Target sequence (DUF4440 domain-containing protein): MTLQALQAAVADLNLRWDAAFNRGDAAALAALYDEQGAVLPAGGNAALGSAQIEALFAGAIDQGLHNHRIEQHAVIGDSEVATQRGRWSAQANGEGGLQTFSGHLTMVYRRQPDRSWRLITHIWN

Starting binder sequence (a nanobody): DVQLVESGGGLVQPGGSLRLSCAASGFTFSDYNMGWFRQAPGKEREFIGAIGSLIGLKFYAVSVKGRFTISRDNSKNTLYLQMNSLRPEDTAVYYCAALKRKQLTNRNADYWGQGTLVTVSS

A model of the two together, with the target as the first chain:
């Protein structure tokens, strides 16, 4: 697998991730992760497995987090395991008005038997 | 029984700092959005800041943004408020509050603490 093909695969996953989040579809988000995947938020408990991951992102959506965007900076890996380094940004309305949040992220993917990719680890600050 | 117990209030000079704590018990702390409110004599209770349970997003009232910092330690079931550059108008009883799954407002908290008095005076 070429670096270009890997970069394109990760970019597609980022677009699907953002689309699912921004339409409020926590179930579609959780489906992007491996059944035993892990999400490590900056300020909360780890979410381990599909049910906890779905609940975590459903909670973020319920708090009004929206306009999420992943900016891909670097991709490394091979045909079986890949990782990206990038940035994220999002917005939320609260009692104090509109606030913008951003940070760095790392996502790790594993190739599936059907040649698709699933997230196995996702962490941000 | 659910309890939210604020501490750390006291008398401080203008420009000074205080750190408030809110010890929580009787519920799964990590499931709750947490926040601080204050009520000065003769005034309505006002929102100060909130911190989310799942993502840890922090929200602040305009009047305190840049001066106050909210944080939480889920391992200690404790919410904190670091107050810097205190002014006489920050004088109030400070309350912590908890709410599951929604944005925390003055009208929708599941639980309230009894408050801790902060006095900013020369």
């Amino acid at each position: 697998m070429t670096l270009q093909a890997l970069q394109a695969a990760v970019a597609d996953l980022n677009l699907r991730w953002d689309a699912a989040f921004n339409r409020g579809d926590a179930a579609a988000l959780a489906a992007l992760y491996d059944e035993q995947g892990a999400v490590l938020p900056a300020g909360g408990n780890a979410a381990l497995g599909s049910a906890q991951i779905e609940a975590l992102f459903a909670g973020a959506i319920d708090q009004g987090l929206h306009n999420h965007r992943i900016e891909q900076h670097a991709v490394i890996g091979d045909s079986e395991v890949a990782t990206q380094r990038g940035r994220w940004s999002a917005q939320a309305n609260g009692e104090g008005g509109l606030q913008t949040f951003s940070g760095h992220l790392t996502m790790v993917y594993r190739r599936q038997p059907d040649r698709s990719w699933r997230l196995i680890t996702h962490i941000w600050n | 029984d659910v309890q939210l117990v604020e501490s750390g209030g006291g008398l401080v000079q203008p420009g000074g700092s205080l750190r408030l704590s809110c010890a929580a018990s009787g519920f799964t702390f990590s499931d709750y959005n947490m926040g601080w409110f204050r009520q000065a004599p003769g005034k309505e209770r006002e929102f100060i800041g909130a911190i989310g349970s799942l993502i840890g997003l922090k929200f602040y009232a305009v009047s305190v943004k840049g001066r106050f910092t909210i944080s939480r330690d889920n391992s200690k079931n404790t919410l904190y408020l670091q107050m810097n550059s205190l002014r006489p108008e920050d004088t109030a009883v400070y309350y912590c509050a908890a709410l599951k799954r929604k944005q925390l407002t003055n009208r929708n908290a599941d639980y309230w603490g009894q408050g801790t008095l902060v006095t900013v005076s020369s």

The target site combines a helix carrying Leu56, Ala60, Asp62 and Gln63, strands carrying Ala92, Phe101 and Trp124, and loops around Gly43, Leu65 and Glu95. The nanobody approaches mainly through its variable loops, CDR1, CDR2 and CDR3. Numbering runs sequentially along each chain and follows no antibody scheme. All structures and outcomes here are computed, not measured, and real binding may differ.

## Variant 1: I55T and Q103Y

Problem: Binder Ile55 in CDR2 rests on target Leu56, Ala60 and Trp124. Binder Gln103 in CDR3 lies against target Gln63 and hydrogen-bonds to its backbone and that of Asn93. Is I55T with Q103Y predicted to harm or help the complex?

Solution: It is expected to harm it. The model cannot place this binder reliably. Lost hydrophobic contact or lost hydrogen bonds could be responsible.

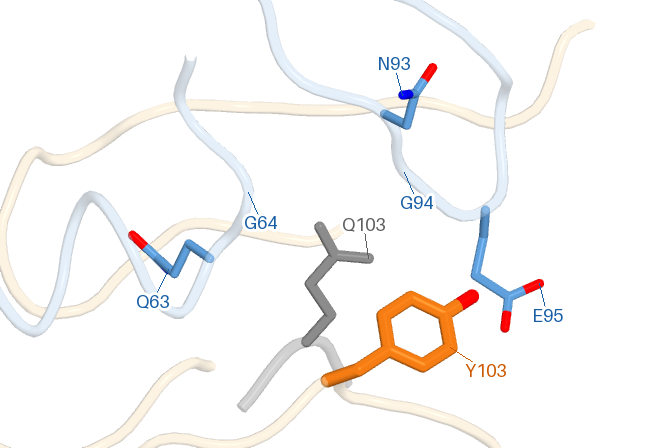
Q103Y is overlaid on the earlier pose near target Gln63 and Asn93, with the old side chain gray, the new one orange and target residues blue. The close-ups each come from a single predicted structure, whose polar contacts are dashed; only those that persist from model to model count as bonds in the text.

## Variant 2: K58A and Q103L

Problem: Binder Lys58 in CDR2 only grazes target Gln99 and Phe101, while binder Gln103 bonds to the target backbone. K58A with Q103L: keep or toss?

Solution: Toss; predicted binding worsens. The new contacts are uncertain, but leucine's side chain cannot make glutamine's hydrogen bonds, which may contribute.

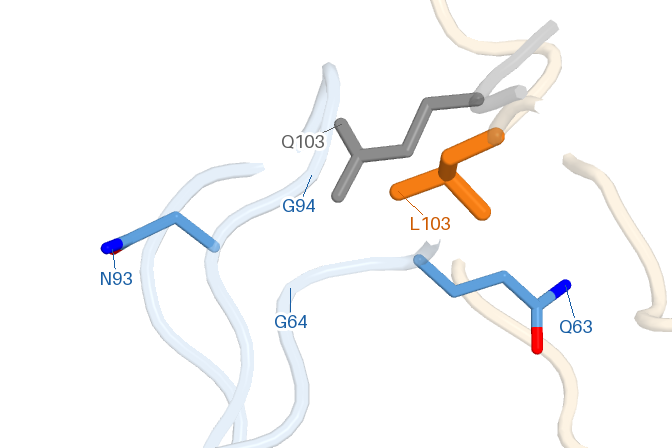
Q103L is overlaid on the earlier pose beside target Gln63 and Asn93.

## Variant 3: S53Q and L57V

Problem: In the binder's CDR2, Ser53 brushes target Gln63, and Leu57 sits against target Leu65 and Phe101. Do S53Q and L57V give a stronger or weaker predicted binder?

Solution: A weaker one, with no dependable placement in the model. Valine may be too short to fill leucine's space, though S53Q could also matter.

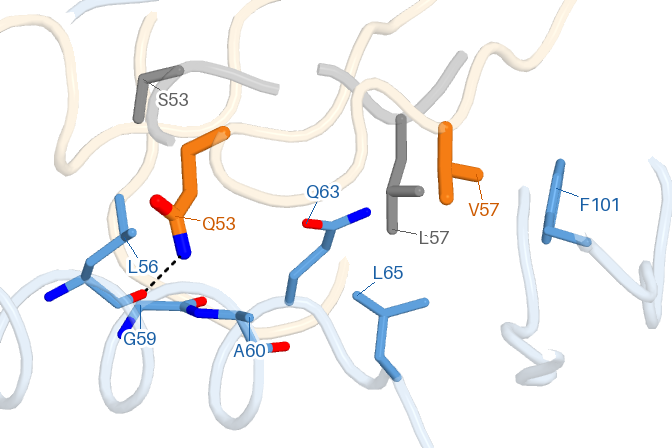
L57V and S53Q appear with target Gln63, Leu65 and Phe101.

## Variant 4: I55F and Q103L

Problem: Binder Ile55 meets the hydrophobic patch at target Trp124, and binder Gln103 bonds to target Gln63 and Asn93. Does I55F with Q103L disrupt association?

Solution: Yes, in the prediction, which leaves the geometry unresolved. A ring may crowd the patch, but Q103L also appears in another losing pair.

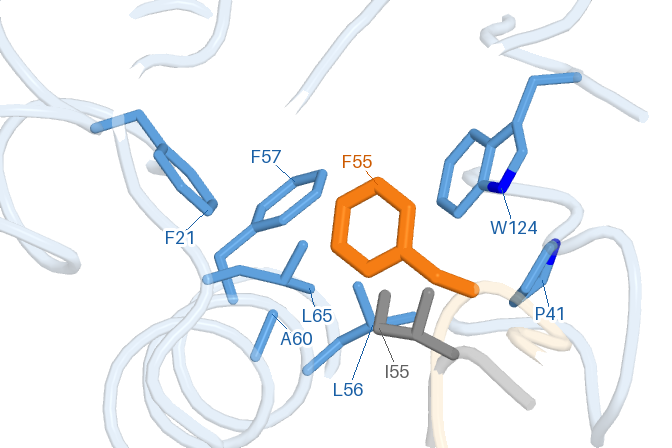
I55F is shown among target Leu56, Ala60 and Trp124.

## Variant 5: N33S and I55F

Problem: Binder Asn33 in CDR1 hydrogen-bonds to target Gln63, and binder Ile55 covers the hydrophobic patch. Is N33S with I55F harmful or helpful?

Solution: Harmful to the modelled complex, whose arrangement is uncertain. Serine may fall short of its partner, or phenylalanine may be too bulky.

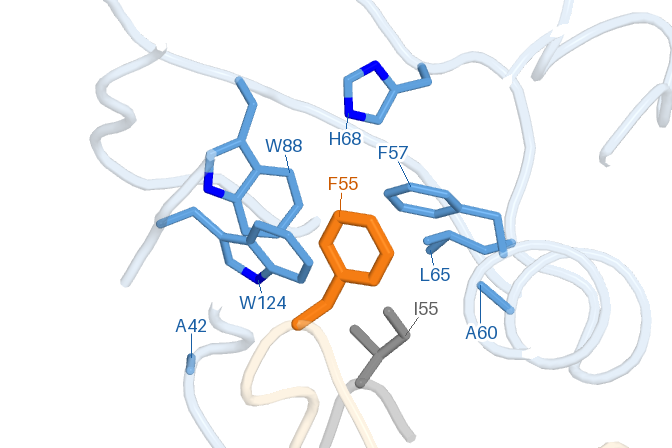
I55F is drawn with target Ala60, Leu65 and Trp124.

## Variant 6: G52P and L57R

Problem: Binder Gly52 in CDR2 scarcely reaches target Gln63, while binder Leu57 contacts target Leu65 and Phe101. G52P with L57R: keep or toss?

Solution: Toss; binding is expected to worsen, and no trustworthy pose emerges. Proline could distort the loop, and arginine brings charge to a nonpolar surface.

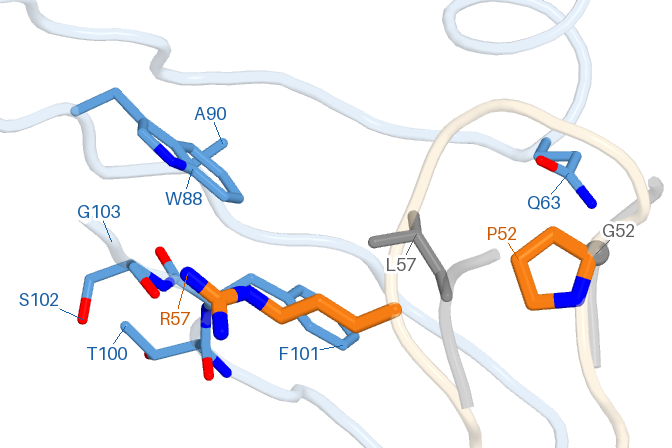
L57R and G52P are overlaid on the earlier pose near target Gln63 and Phe101.

## Variant 7: I55F and Q103G

Problem: Binder Ile55 supplies hydrophobic contact, and binder Gln103 supplies bonds to the target backbone. Do I55F and Q103G make a stronger binder than the best design so far, or a weaker one?

Solution: A weaker one is predicted, without reliable contacts, so the start remains the best design so far. Every pair containing I55F loses, but here the missing glutamine side chain is an equally plausible cause.

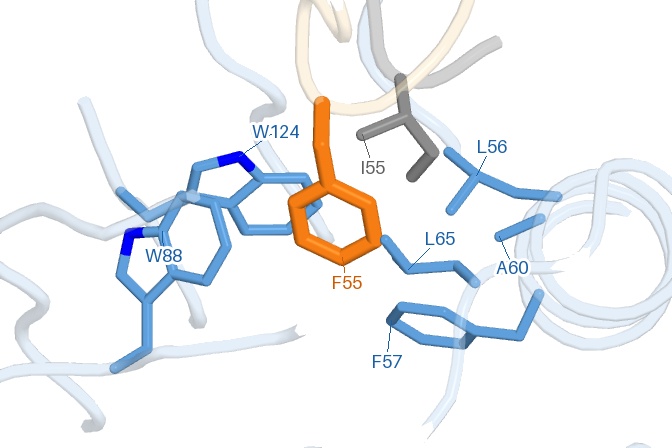
I55F appears beside target Leu56, Phe57 and Trp124.

## Variant 8: G52S and G56D

Problem: In the binder's CDR2, Gly52 lightly touches target Gln63, and Gly56 skims target Gly43. Does G52S with G56D disrupt association?

Solution: No, predicted association improves, and both swaps carry forward. Binder Ser52 now presses against target Gln63, and binder Asp56 against target Ala42. Target Gln63 also trades its hydrogen bond with binder Asn33 for one with the backbone of binder Lys102. The added side chains probably fill gaps, though neither swap can be credited alone.

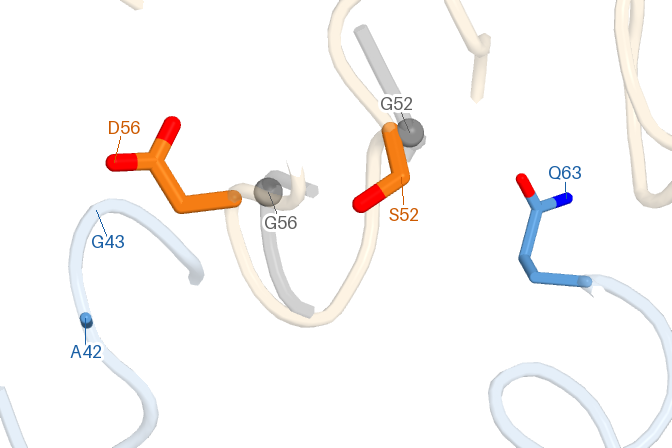
G56D and G52S are shown with target Ala42, Gly43 and Gln63.

## Variant 9: N33F and D56S

Problem: Binder Asn33 now only grazes target Gln63, and binder Asp56 rests on target Ala42. Is N33F with D56S harmful or helpful?

Solution: Harmful, by prediction. Binder Phe33 contacts target Gln63, and binder Ser56 touches target Gly43 and bonds to its backbone. However, target Gln63 loses its hydrogen bonds with binder Lys102 and Gln103, and its packing with the latter. These losses may outweigh the gains.

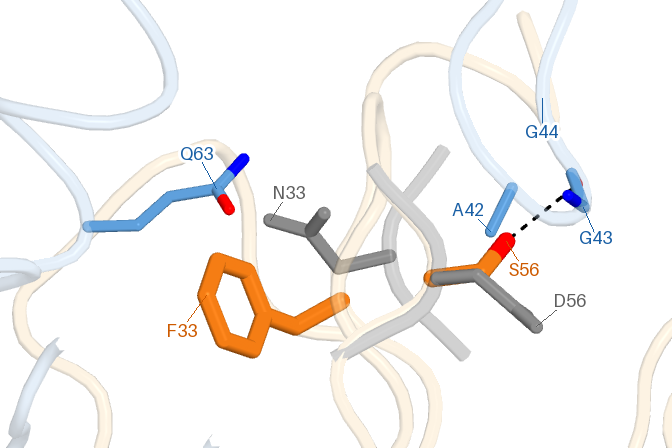
D56S and N33F appear with target Ala42, Gly43 and Gln63.

## Variant 10: L54Q and F59H

Problem: In the binder's CDR2, Leu54 leans on target Leu56 and Gly59, and Phe59 covers target Ala92, Gln99 and Phe101. L54Q with F59H: keep or toss?

Solution: Toss; predicted binding worsens greatly, and the binder's position is unclear. Both swaps make nonpolar side chains more polar, which likely suits these surfaces poorly.

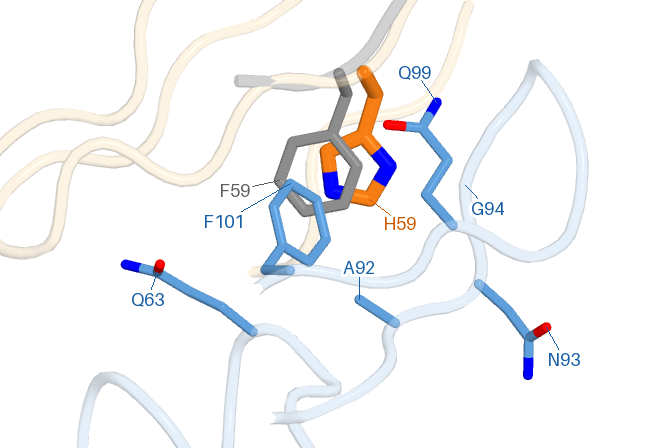
F59H is drawn beside target Ala92, Gln99 and Phe101.

## Variant 11: K58T and T105Y

Problem: Binder Lys58 brushes target Gln99 and Phe101, and binder Thr105 in CDR3 sits against target Glu95. Do K58T and T105Y give a stronger or weaker binder?

Solution: A much weaker one is predicted, with no reliable pose. Tyrosine may be too large beside the target loop, although K58T could contribute.

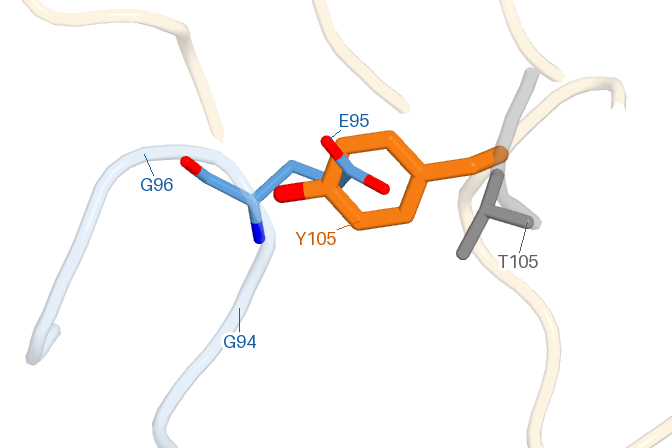
T105Y is overlaid on the earlier pose by target Gly94, Glu95 and Gly96.

## Variant 12: T105S

Problem: Binder Thr105 touches target Glu95. Does T105S, which removes a methyl group, disrupt association?

Solution: No, modelled association improves, and the swap is kept. Serine retains the Glu95 contact, and the backbone of binder Lys102 gains a hydrogen bond to target Asp62. The smaller side chain may let CDR3 settle more favorably.

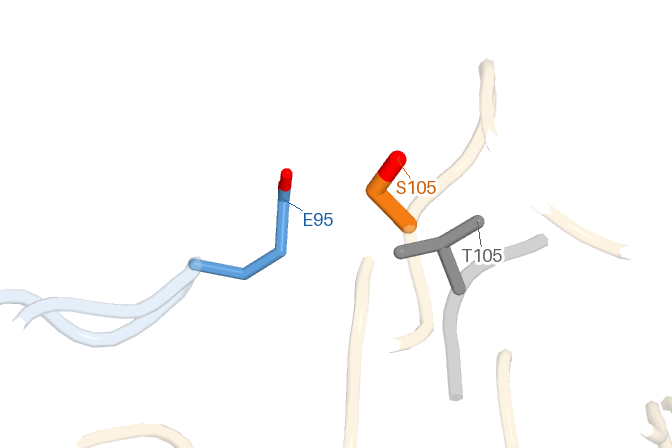
T105S is shown next to target Glu95.

## Variant 13: F59T

Problem: Binder Phe59 lies across target Ala92, Gln99 and Phe101. Is F59T harmful or helpful?

Solution: Very harmful in the prediction, which finds no convincing placement. This lone swap shows that the position matters, probably because threonine cannot cover the same surface as a ring.

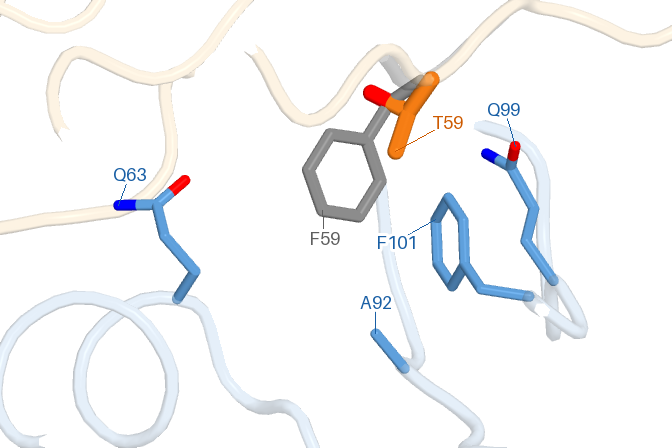
F59T is overlaid on the earlier pose near target Ala92, Gln99 and Phe101.

## Variant 14: F59H and R101N

Problem: Binder Phe59 rests on the target strands, and binder Arg101 in CDR3 forms a salt bridge with target Asp62. F59H with R101N: keep or toss?

Solution: Toss; computed binding falls sharply, and the contacts cannot be trusted. Asparagine lacks the charge for a salt bridge and histidine is more polar than phenylalanine, so either could be responsible.

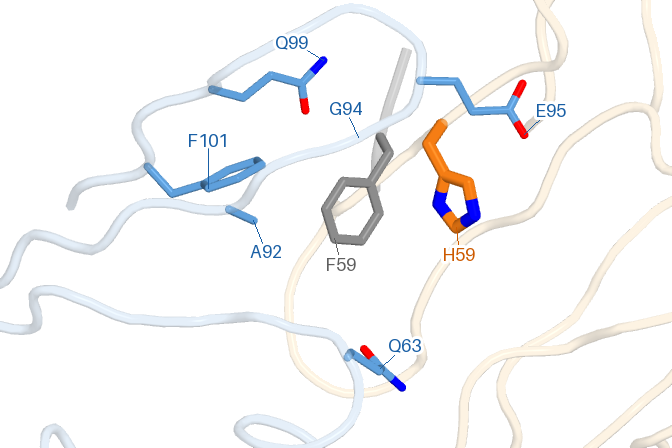
F59H appears among target Ala92, Gln99 and Phe101.

## Variant 15: K102R

Problem: Binder Lys102 in CDR3 hydrogen-bonds through its backbone to target Asp62 and Gln63. Does K102R give a stronger or weaker binder?

Solution: A far weaker one is expected, and its pose is uncertain. Arginine keeps both the backbone and the charge, so the contacts do not explain this result.

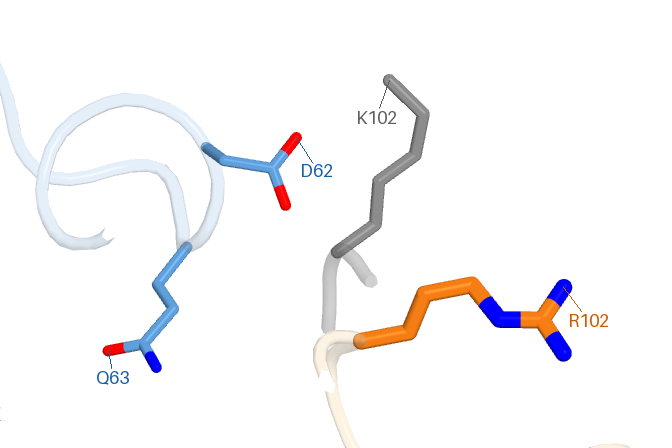
K102R is drawn with target Asp62 and Gln63.

## Variant 16: N33H

Problem: Binder Asn33 makes only faint contact with target Gln63. Does N33H disrupt association?

Solution: Yes, severely in the model. Binder His33 touches and hydrogen-bonds to target Gln63, and the binder's framework Phe47 gains contact with target Gly96. Yet binder Lys102 loses its backbone bonds to target Asp62 and Gln63. Together with variant 9, this suggests that a ring here displaces CDR3.

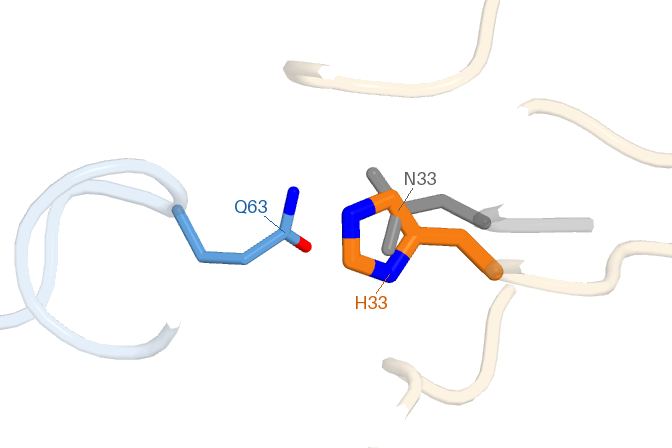
N33H is shown beside target Gln63.

## Variant 17: L54M and D56M

Problem: Binder Leu54 touches target Leu56. Binder Asp56 now lies against target Gly43 and shares a backbone hydrogen bond with target Ala42. Is L54M with D56M harmful or helpful?

Solution: Helpful to predicted binding, so both swaps stay. Binder Met54 keeps the contact with target Leu56, and binder Met56 spans target Gly43 and Gly44. The Ala42 bond disappears, as does a contact between binder Ile55 and target Pro41. Flexible methionines may fit these surfaces better, but their effects cannot be separated.

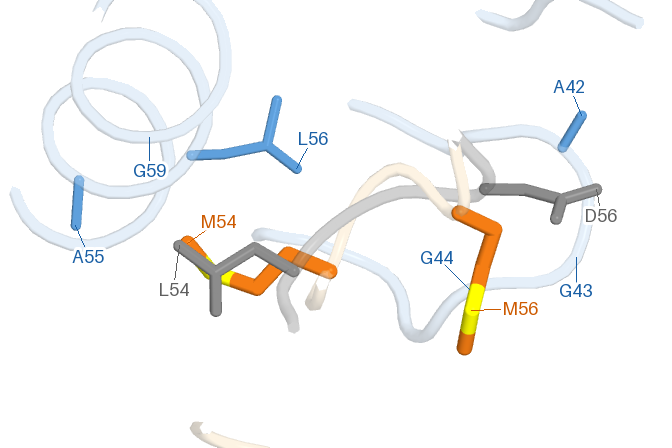
L54M and D56M appear with target Gly43, Gly44 and Leu56.

## The resulting design

Variant 17 is the best overall and is predicted to bind far better than the start, from which it differs by G52S, L54M, G56M and T105S.

Final sequence: DVQLVESGGGLVQPGGSLRLSCAASGFTFSDYNMGWFRQAPGKEREFIGAISSMIMLKFYAVSVKGRFTISRDNSKNTLYLQMNSLRPEDTAVYYCAALKRKQLSNRNADYWGQGTLVTVSS

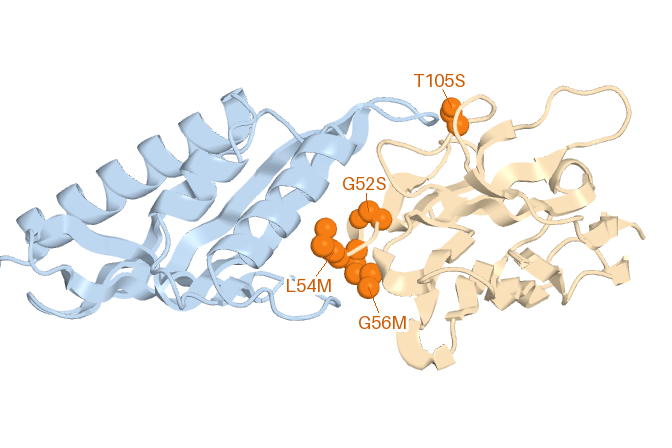
The whole final complex shows the target in pale blue, the binder in pale orange and the side chains that differ from the start as orange spheres.

## What this target wants

The predictions favor a largely hydrophobic CDR2. Binder Met54 meets target Leu56, binder Ile55 covers target Leu56, Ala60 and Trp124, and binder Met56 lies along target Gly43 and Gly44. Binder Leu57 and Phe59 share target Phe101, with the clearest evidence supporting the large nonpolar ring of Phe59.

They also favor polar partners around target Asp62 and Gln63. On the binder, Arg101 and Lys102 provide salt bridges, the Lys102 backbone and Gln103 provide hydrogen bonds, and small Ser52 adds packing. Beside target Glu95, serine is preferred at binder position 105.

The predictions argue against rings at binder position 33, threonine at 59 and arginine at 102. Less certainly, because those swaps come in pairs, they discourage replacing binder Ile55, Leu57 or Gln103, or adding bulk at 105. They disfavor new contacts that come at the cost of CDR3's hydrogen bonds to the target helix.